Engineer: The target is the mannitol operon repressor of Escherichia coli O6:H1: MVDQAQDTLRPNNRLSDMQATMEQTQAFENRVLERLNAGKTVRSFLITAVELLTEAVNLLVLQVFRKDDYAVKYAVEPLLDGDGPLGDLSVRLKLIYGLGVINRQEYEDAELLMALREELNHDGNEYAFTDDEILGPFGELHCVAALPPPPQFEPADSSLYAMQIQRYQQAVRSTMVLSLTELISKISLKKAFQK

The starting binder is this nanobody: QVQLQESGGGLVQPGGSLRLSCAASGFLIRFMSKYWVRQAPGEGREWVSVINYFGSETYYADSVKGRFTIARDNVKNTLYLLMDSLKSDDTAVYYCAAKRAKYPDGGDFSHWGQGTQVTVSS

Co-folded model of the target and the binder:
Amino acid sequence: MVDQAQDTLRPNNRLSDMQATMEQTQAFENRVLERLNAGKTVRSFLITAVELLTEAVNLLVLQVFRKDDYAVKYAVEPLLDGDGPLGDLSVRLKLIYGLGVINRQEYEDAELLMALREELNHDGNEYAFTDDEILGPFGELHCVAALPPPPQFEPADSSLYAMQIQRYQQAVRSTMVLSLTELISKISLKKAFQK
Amino acid sequence: QVQLQESGGGLVQPGGSLRLSCAASGFLIRFMSKYWVRQAPGEGREWVSVINYFGSETYYADSVKGRFTIARDNVKNTLYLLMDSLKSDDTAVYYCAAKRAKYPDGGDFSHWGQGTQVTVSS
């Protein structure tokens, strides 16, 4: 029967939807990793991290609301508009935490990242990844299990010392890239409660 | 510029109480774990207490446990040490300090206040 053959060729609609969702999830994770890894300075790294965090949070906030055209036009858009009561990222973050979509550690890490980015905008100074002013706050993040330790000794040879510092900087940066990729990806994968 | 500044020290009788404050200003160290460290005359430095940025982890040296309470107010960027049941052994200059990154036994304190004198004398 031709209809059975064509029905057999169509039975993967649920699998196709799952594969498309998995591909979009993996694409976001890959984009997060790629963009965080491209940031060469602490400033560009934090700006990028907060931008990606914002994207993840906004996707979660949209999950909370109705999606039919009437609700979007008359309720959701006025709430989420830049001048609306939920236009600010900090407010949106509190919403998804208050609704139980993200846990306390994810909420606290997101708040700290936002605060660090804001402080660097105000400060104007440039920092290395291994400056104590950067290592301290990075170490406070729950998603960062352990930062690499500094070299245990300073060799007399200045070129060897420079190489040790370069490798230390790279190790710290790599730890931060991987840790924040995991945090942002976990937030982007959250599911709002169904009602 | 002074980035950590202590206040609230003074002369107190044994059994008395004091509250020390440490203001953090104009820099990223306000987001670090903060320590109270004391130095008695003629002695080395002794860490007293530590609190992480979120206020969720606090630790005390055995010599002060149960008598001292550390707290922080991240809106005011201020660290506190509430000292109760003070003893003559608590006489010292008290410093607030920040230590880089959470890794064990690693690194020196990166930032220090100027200190405030606490004297416990009858």

How does it sit?

Analyst: Every structure and outcome here is computed, not measured. Numbering is sequential along each chain, with no antibody scheme. In the binder's CDR1, F31 rests against target L112, A115, L116, E119 and P137, and R30 forms a salt bridge with target E119. Binder S33 and CDR2's Y53 hydrogen-bond to target E140. CDR3 reaches from target D132 to P150, with its K102 bonding to the target's backbone.

Engineer: What happens with F to L at binder position 31?

Analyst: It is predicted to be tolerated, and the starting design remains the current lead. Leucine meets the same target residues as phenylalanine, suggesting that this largely hydrophobic patch does not require an aromatic ring.

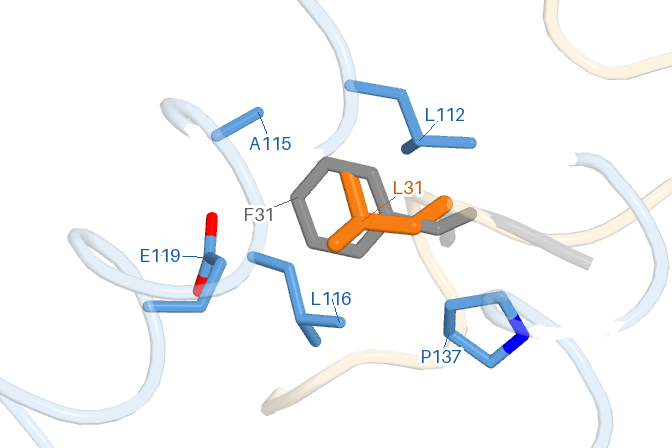
F to L at position 31 beside target L112, A115, L116, E119 and P137, with the old side chain gray, the new orange and target residues blue. Only one of the repeated predictions is pictured each time, with dashes for its possible hydrogen bonds; the discussion ignores those that don't recur across predictions.

Engineer: And R to P at position 100 with A to W at 101?

Analyst: The modelled interface improves, making this candidate the current lead. P100 trades arginine's salt bridge to target D132 for packing against L135 and G136. W101 loses alanine's contact with target L135 and only grazes G139 and E140. Proline may stiffen CDR3 usefully, but neither mutation is isolated.

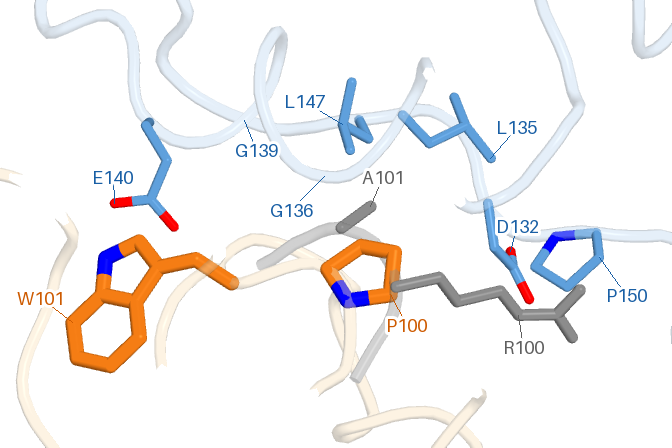
R to P at position 100 and A to W at 101, with target D132, L135, G136, G139 and E140.

Engineer: What about Y to M at position 53?

Analyst: Predicted binding is reduced, so tyrosine stays. Methionine keeps the contacts with target L112 and E140, but binder F31 loses target L112 and binder F54 loses target H142. Despite gains elsewhere, the ring may be needed to position its neighbors.

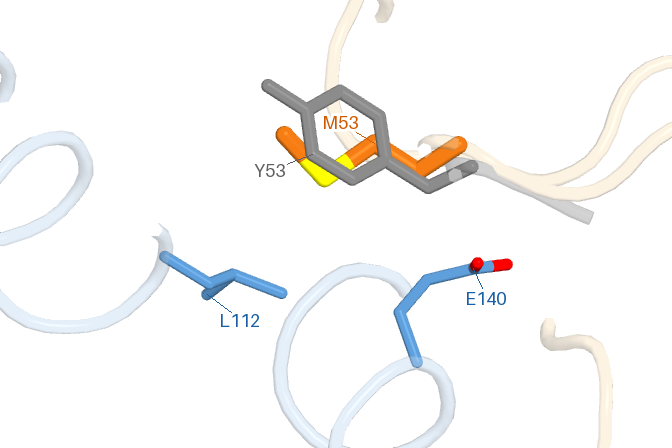
Y to M at position 53, with target L112 and E140.

Engineer: S to A at position 33?

Analyst: Predicted binding is essentially unchanged, and the current lead stands. Alanine loses the hydroxyl's hydrogen bond to target E140 but retains the backbone bond, so the hydroxyl appears dispensable.

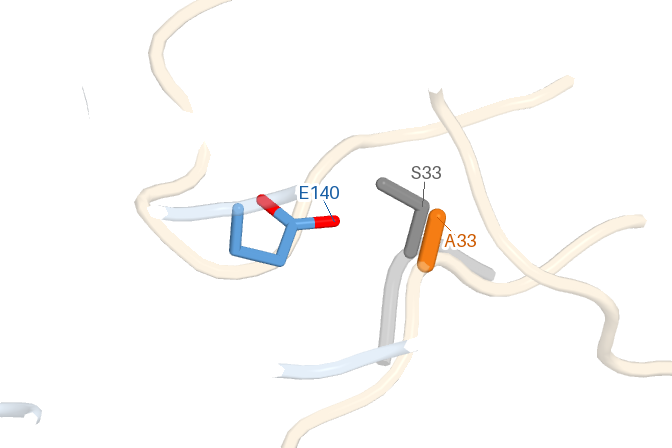
S to A at position 33, with target E140.

Engineer: Suppose that mutation comes with F to Y at position 109?

Analyst: The pair is level by the score and is not kept. A33 again holds target E140 through its backbone, while neither ring at binder position 109 steadily touches the target.

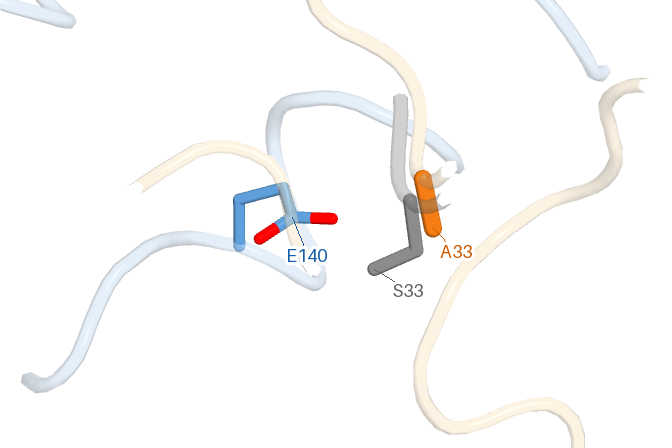
S to A at position 33 in this pair, beside target E140.

Engineer: How does F to W at position 31 fare?

Analyst: It is strongly disfavored by the calculation and dropped. The binder can no longer be placed reliably. Tryptophan is plausibly too bulky for the patch around target L112 and L116, which accepts phenylalanine or leucine.

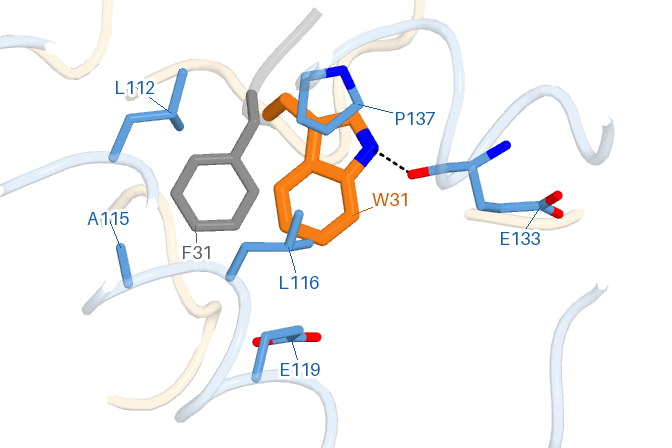
F to W at position 31, with target L112, A115, L116, E119 and P137.

Engineer: W to Y at position 101, with Y to S at 103?

Analyst: Together they are predicted to be tolerated, without displacing the current lead. Serine gives up Y103's hydrogen bond to target D132 and its packing against L135 and L147. However, Y101 lies along target L147 to P150, hydrogen-bonding to Y168 and the P148 backbone. One tyrosine may compensate for the other.

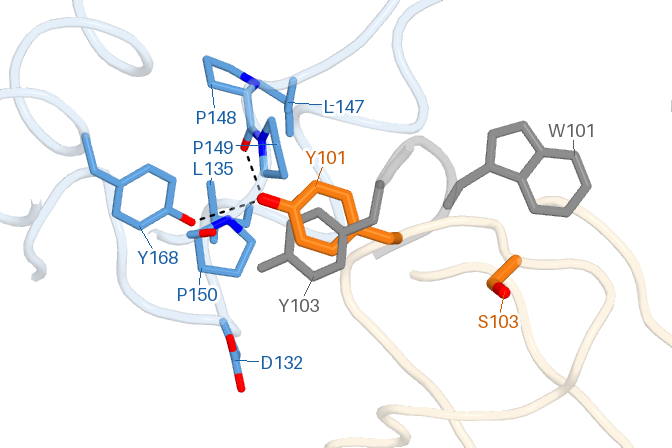
W to Y at position 101 and Y to S at 103, with target D132, L135, L147 to P150 and Y168.

Engineer: What does S to H at position 110 do?

Analyst: The modelled interface holds about steady, so serine remains. Histidine keeps the contact with target D132 and adds a hydrogen bond there, perhaps offset by binder K102 losing its bond to target G139.

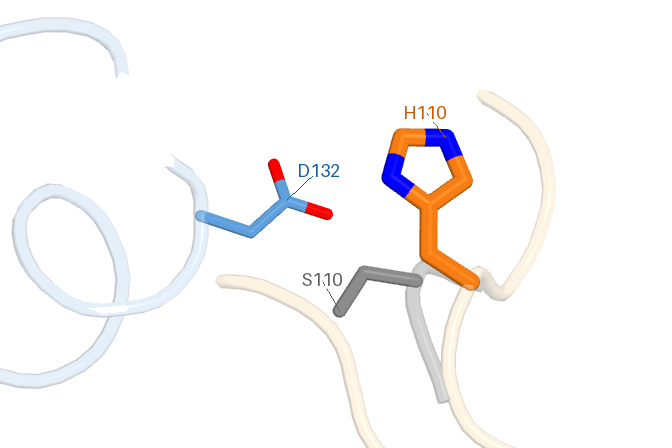
S to H at position 110, with target D132.

Engineer: Consider M to F at position 32, S to A at 33 and D to R at 105.

Analyst: This candidate is slightly superior by the score, and all three carry forward. Where methionine touches target G136, F32 spreads across D132, E133, G136 and P137. A33 keeps its backbone bond, and R105 finds no steady partner, where aspartate brushes target Q152. A flat ring may suit the helix surface that glycine leaves open, though its contribution is not isolated.

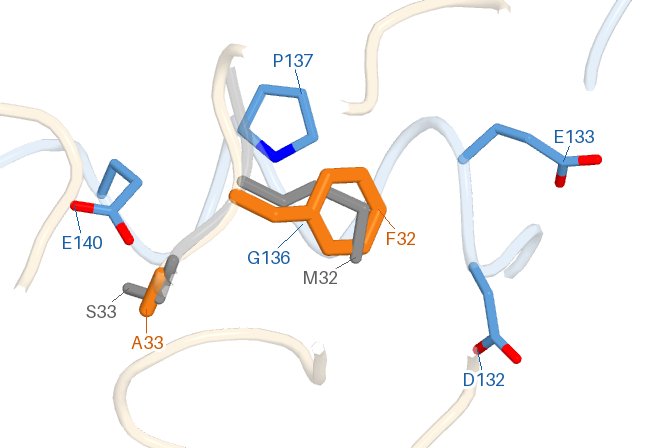
M to F at position 32 and S to A at 33, with target D132, E133, G136, P137 and E140.

Engineer: R to N at position 30, plus S to Y at 56?

Analyst: Predicted binding is sharply reduced, with no dependable placement, and both are discarded. Neutral asparagine cannot reproduce arginine's salt bridge to target E119, and tyrosine adds bulk where serine skims target H142. Either could be responsible.

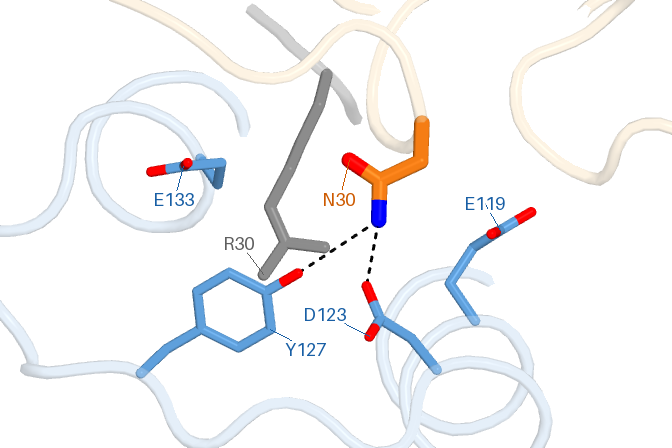
R to N at position 30, with the old binder overlaid on the new pose near target E119, D123, Y127 and E133.

Engineer: How about A to K at position 33, N to R at 52 and Y to E at 103?

Analyst: That set is predicted to be severely damaging and is left behind. The pose becomes uncertain. Long side chains at 33 and 52 may crowd target E140 despite their complementary charge, while glutamate replaces a ring that contacts target L147, P150 and Y168. These effects cannot be separated.

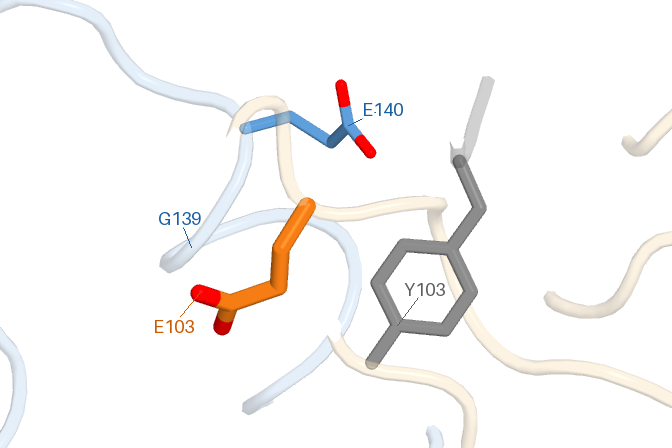
Y to E at position 103, with the old binder overlaid on the new pose near target G139 and E140.

Engineer: Y to N at position 53 alongside K to M at 102?

Analyst: The modelled interface deteriorates greatly, leaving no trustworthy pose, so neither is kept. Methionine lacks the ammonium group with which lysine bonds to the backbone of target L141 and V144, and asparagine removes the ring beside target E140. Both losses may matter.

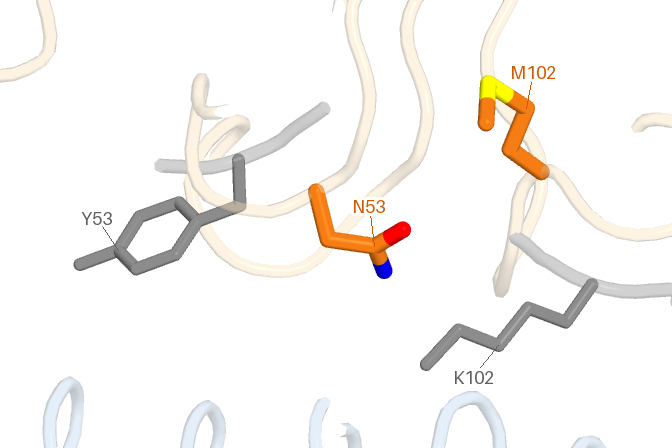
Y to N at position 53 and K to M at 102, with the old binder overlaid on the new pose.

Engineer: And K to G at position 99?

Analyst: It is slightly favored by the calculation and joins the current lead. Neither residue steadily touches the target, and binder F54 and W101 lose contact with target E140 and G139, respectively. The contacts do not explain the gain.

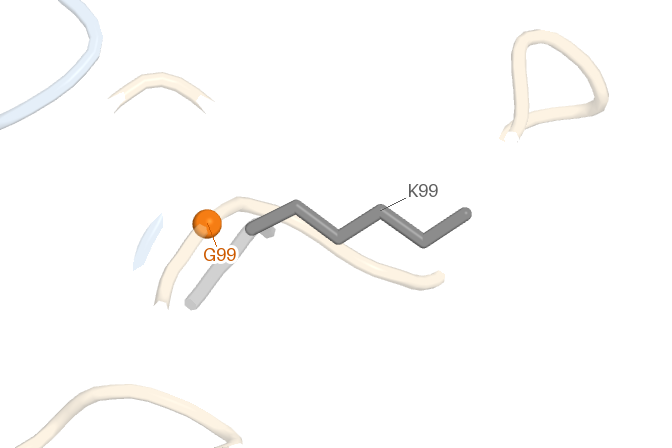
K to G at binder position 99.

Engineer: S to T at position 110?

Analyst: The calculation is about indifferent, so serine stays. Both small side chains rest against target D132. Binder R105 gains a salt bridge to that aspartate while binder F32 loses touch with it, possibly an even exchange.

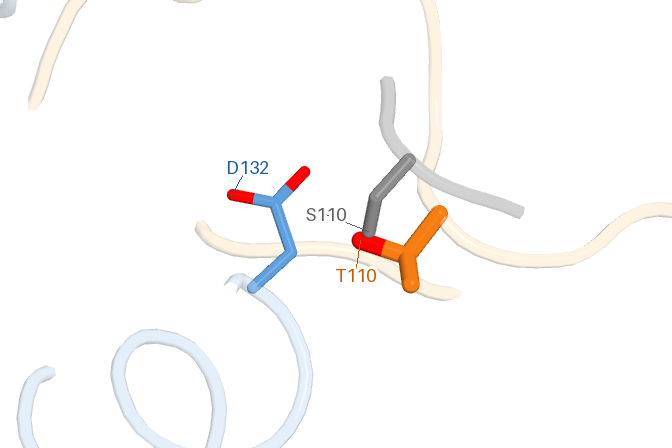
S to T at position 110, with target D132.

Engineer: What follows from S to D at position 56?

Analyst: Predicted binding is about the same, and the mutation is not adopted. Either residue only brushes target H142, which suggests a peripheral position in CDR2.

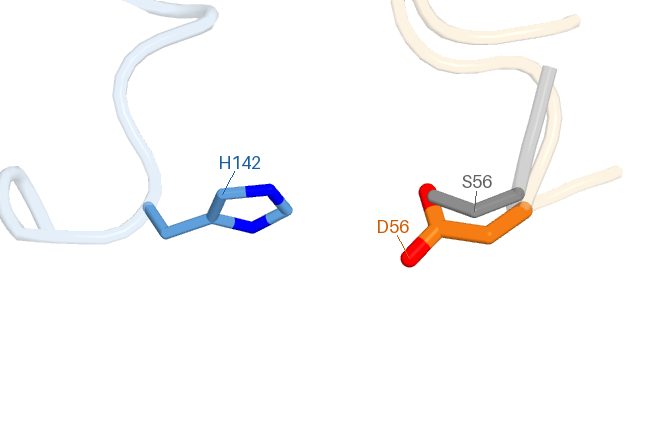
S to D at position 56, with target H142.

Engineer: F to K at position 27 with F to Y at 32?

Analyst: That candidate is far inferior by the score, so both phenylalanines remain. F27 covers target L120, D123, Y127 and E133, whereas lysine reaches only D123. Y32 adds hydrogen bonds to the backbone of target D132 and E133. Lost hydrophobic packing is a plausible cause, but accommodating the new hydroxyl could also be costly.

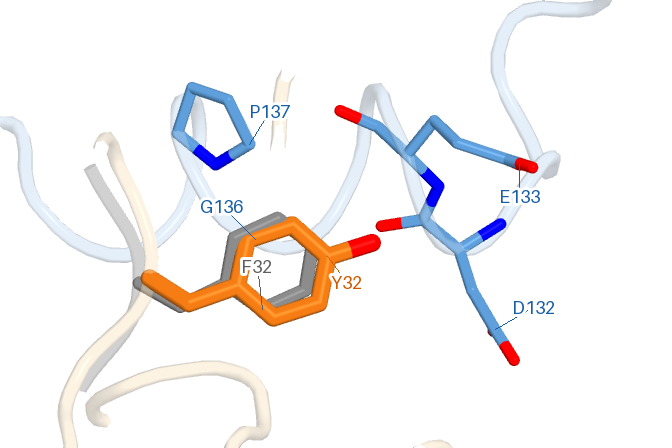
F to Y at position 32, with target D132, E133, G136 and P137.

Engineer: Y to S at position 103, combined with S to T at 110?

Analyst: The pair is predicted to be damaging and is set aside. Serine loses tyrosine's packing against target P149 and P150, and T110 scarcely reaches target D132. Since threonine alone is tolerated, suspicion falls on the missing ring, here with no binder Y101 to compensate.

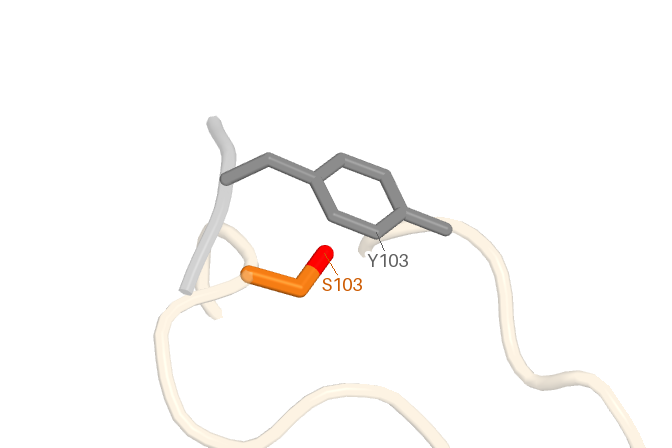
Y to S at position 103, with the old binder overlaid on the new pose.

Engineer: What about F to K at position 31?

Analyst: Predicted binding is greatly reduced, and phenylalanine stays. No reliable binding arrangement emerges, probably because burying a charge among target L112, A115 and L116 is costly, even with E119 nearby.

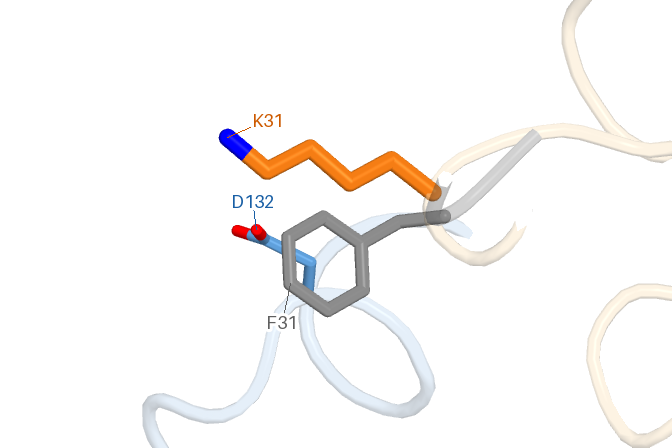
F to K at position 31, with the old binder overlaid on the new pose near target D132.

Engineer: Which design is best overall?

Analyst: The one carrying F32, A33, G99, P100, W101 and R105. It is far superior to the start by the score, with a confidently predicted interface: QVQLQESGGGLVQPGGSLRLSCAASGFLIRFFAKYWVRQAPGEGREWVSVINYFGSETYYADSVKGRFTIARDNVKNTLYLLMDSLKSDDTAVYYCAAGPWKYPRGGDFSHWGQGTQVTVSS

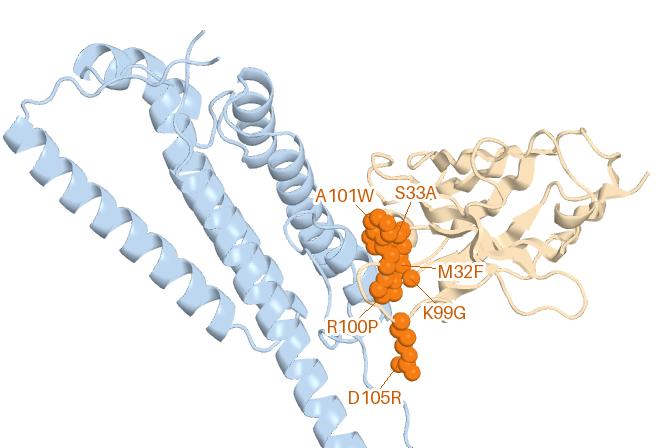
The final complex, with the target pale blue, the binder pale orange and side chains that differ from the start as orange spheres.

Engineer: What does this target want from a binder?

Analyst: The predictions favor hydrophobic packing flanked by polar anchors. Binder position 31 suits phenylalanine or leucine against target L112, A115 and L116, and position 53 prefers tyrosine to methionine. Position 33 can be serine or alanine, since its backbone holds target E140.

With less certainty, because the mutations come in groups, they favor phenylalanines at binder positions 27 and 32, proline at 100, and a CDR3 tyrosine against the target's proline-rich loop. The same caution applies to keeping binder R30 for target E119 and binder K102 for the target's backbone carbonyls.

They disfavor tryptophan or lysine at 31, and combinations that strip away those rings and anchors or add bulk near target E140. Extra polar contacts, as with the mutations at 56 and 110, bring no clear predicted gain.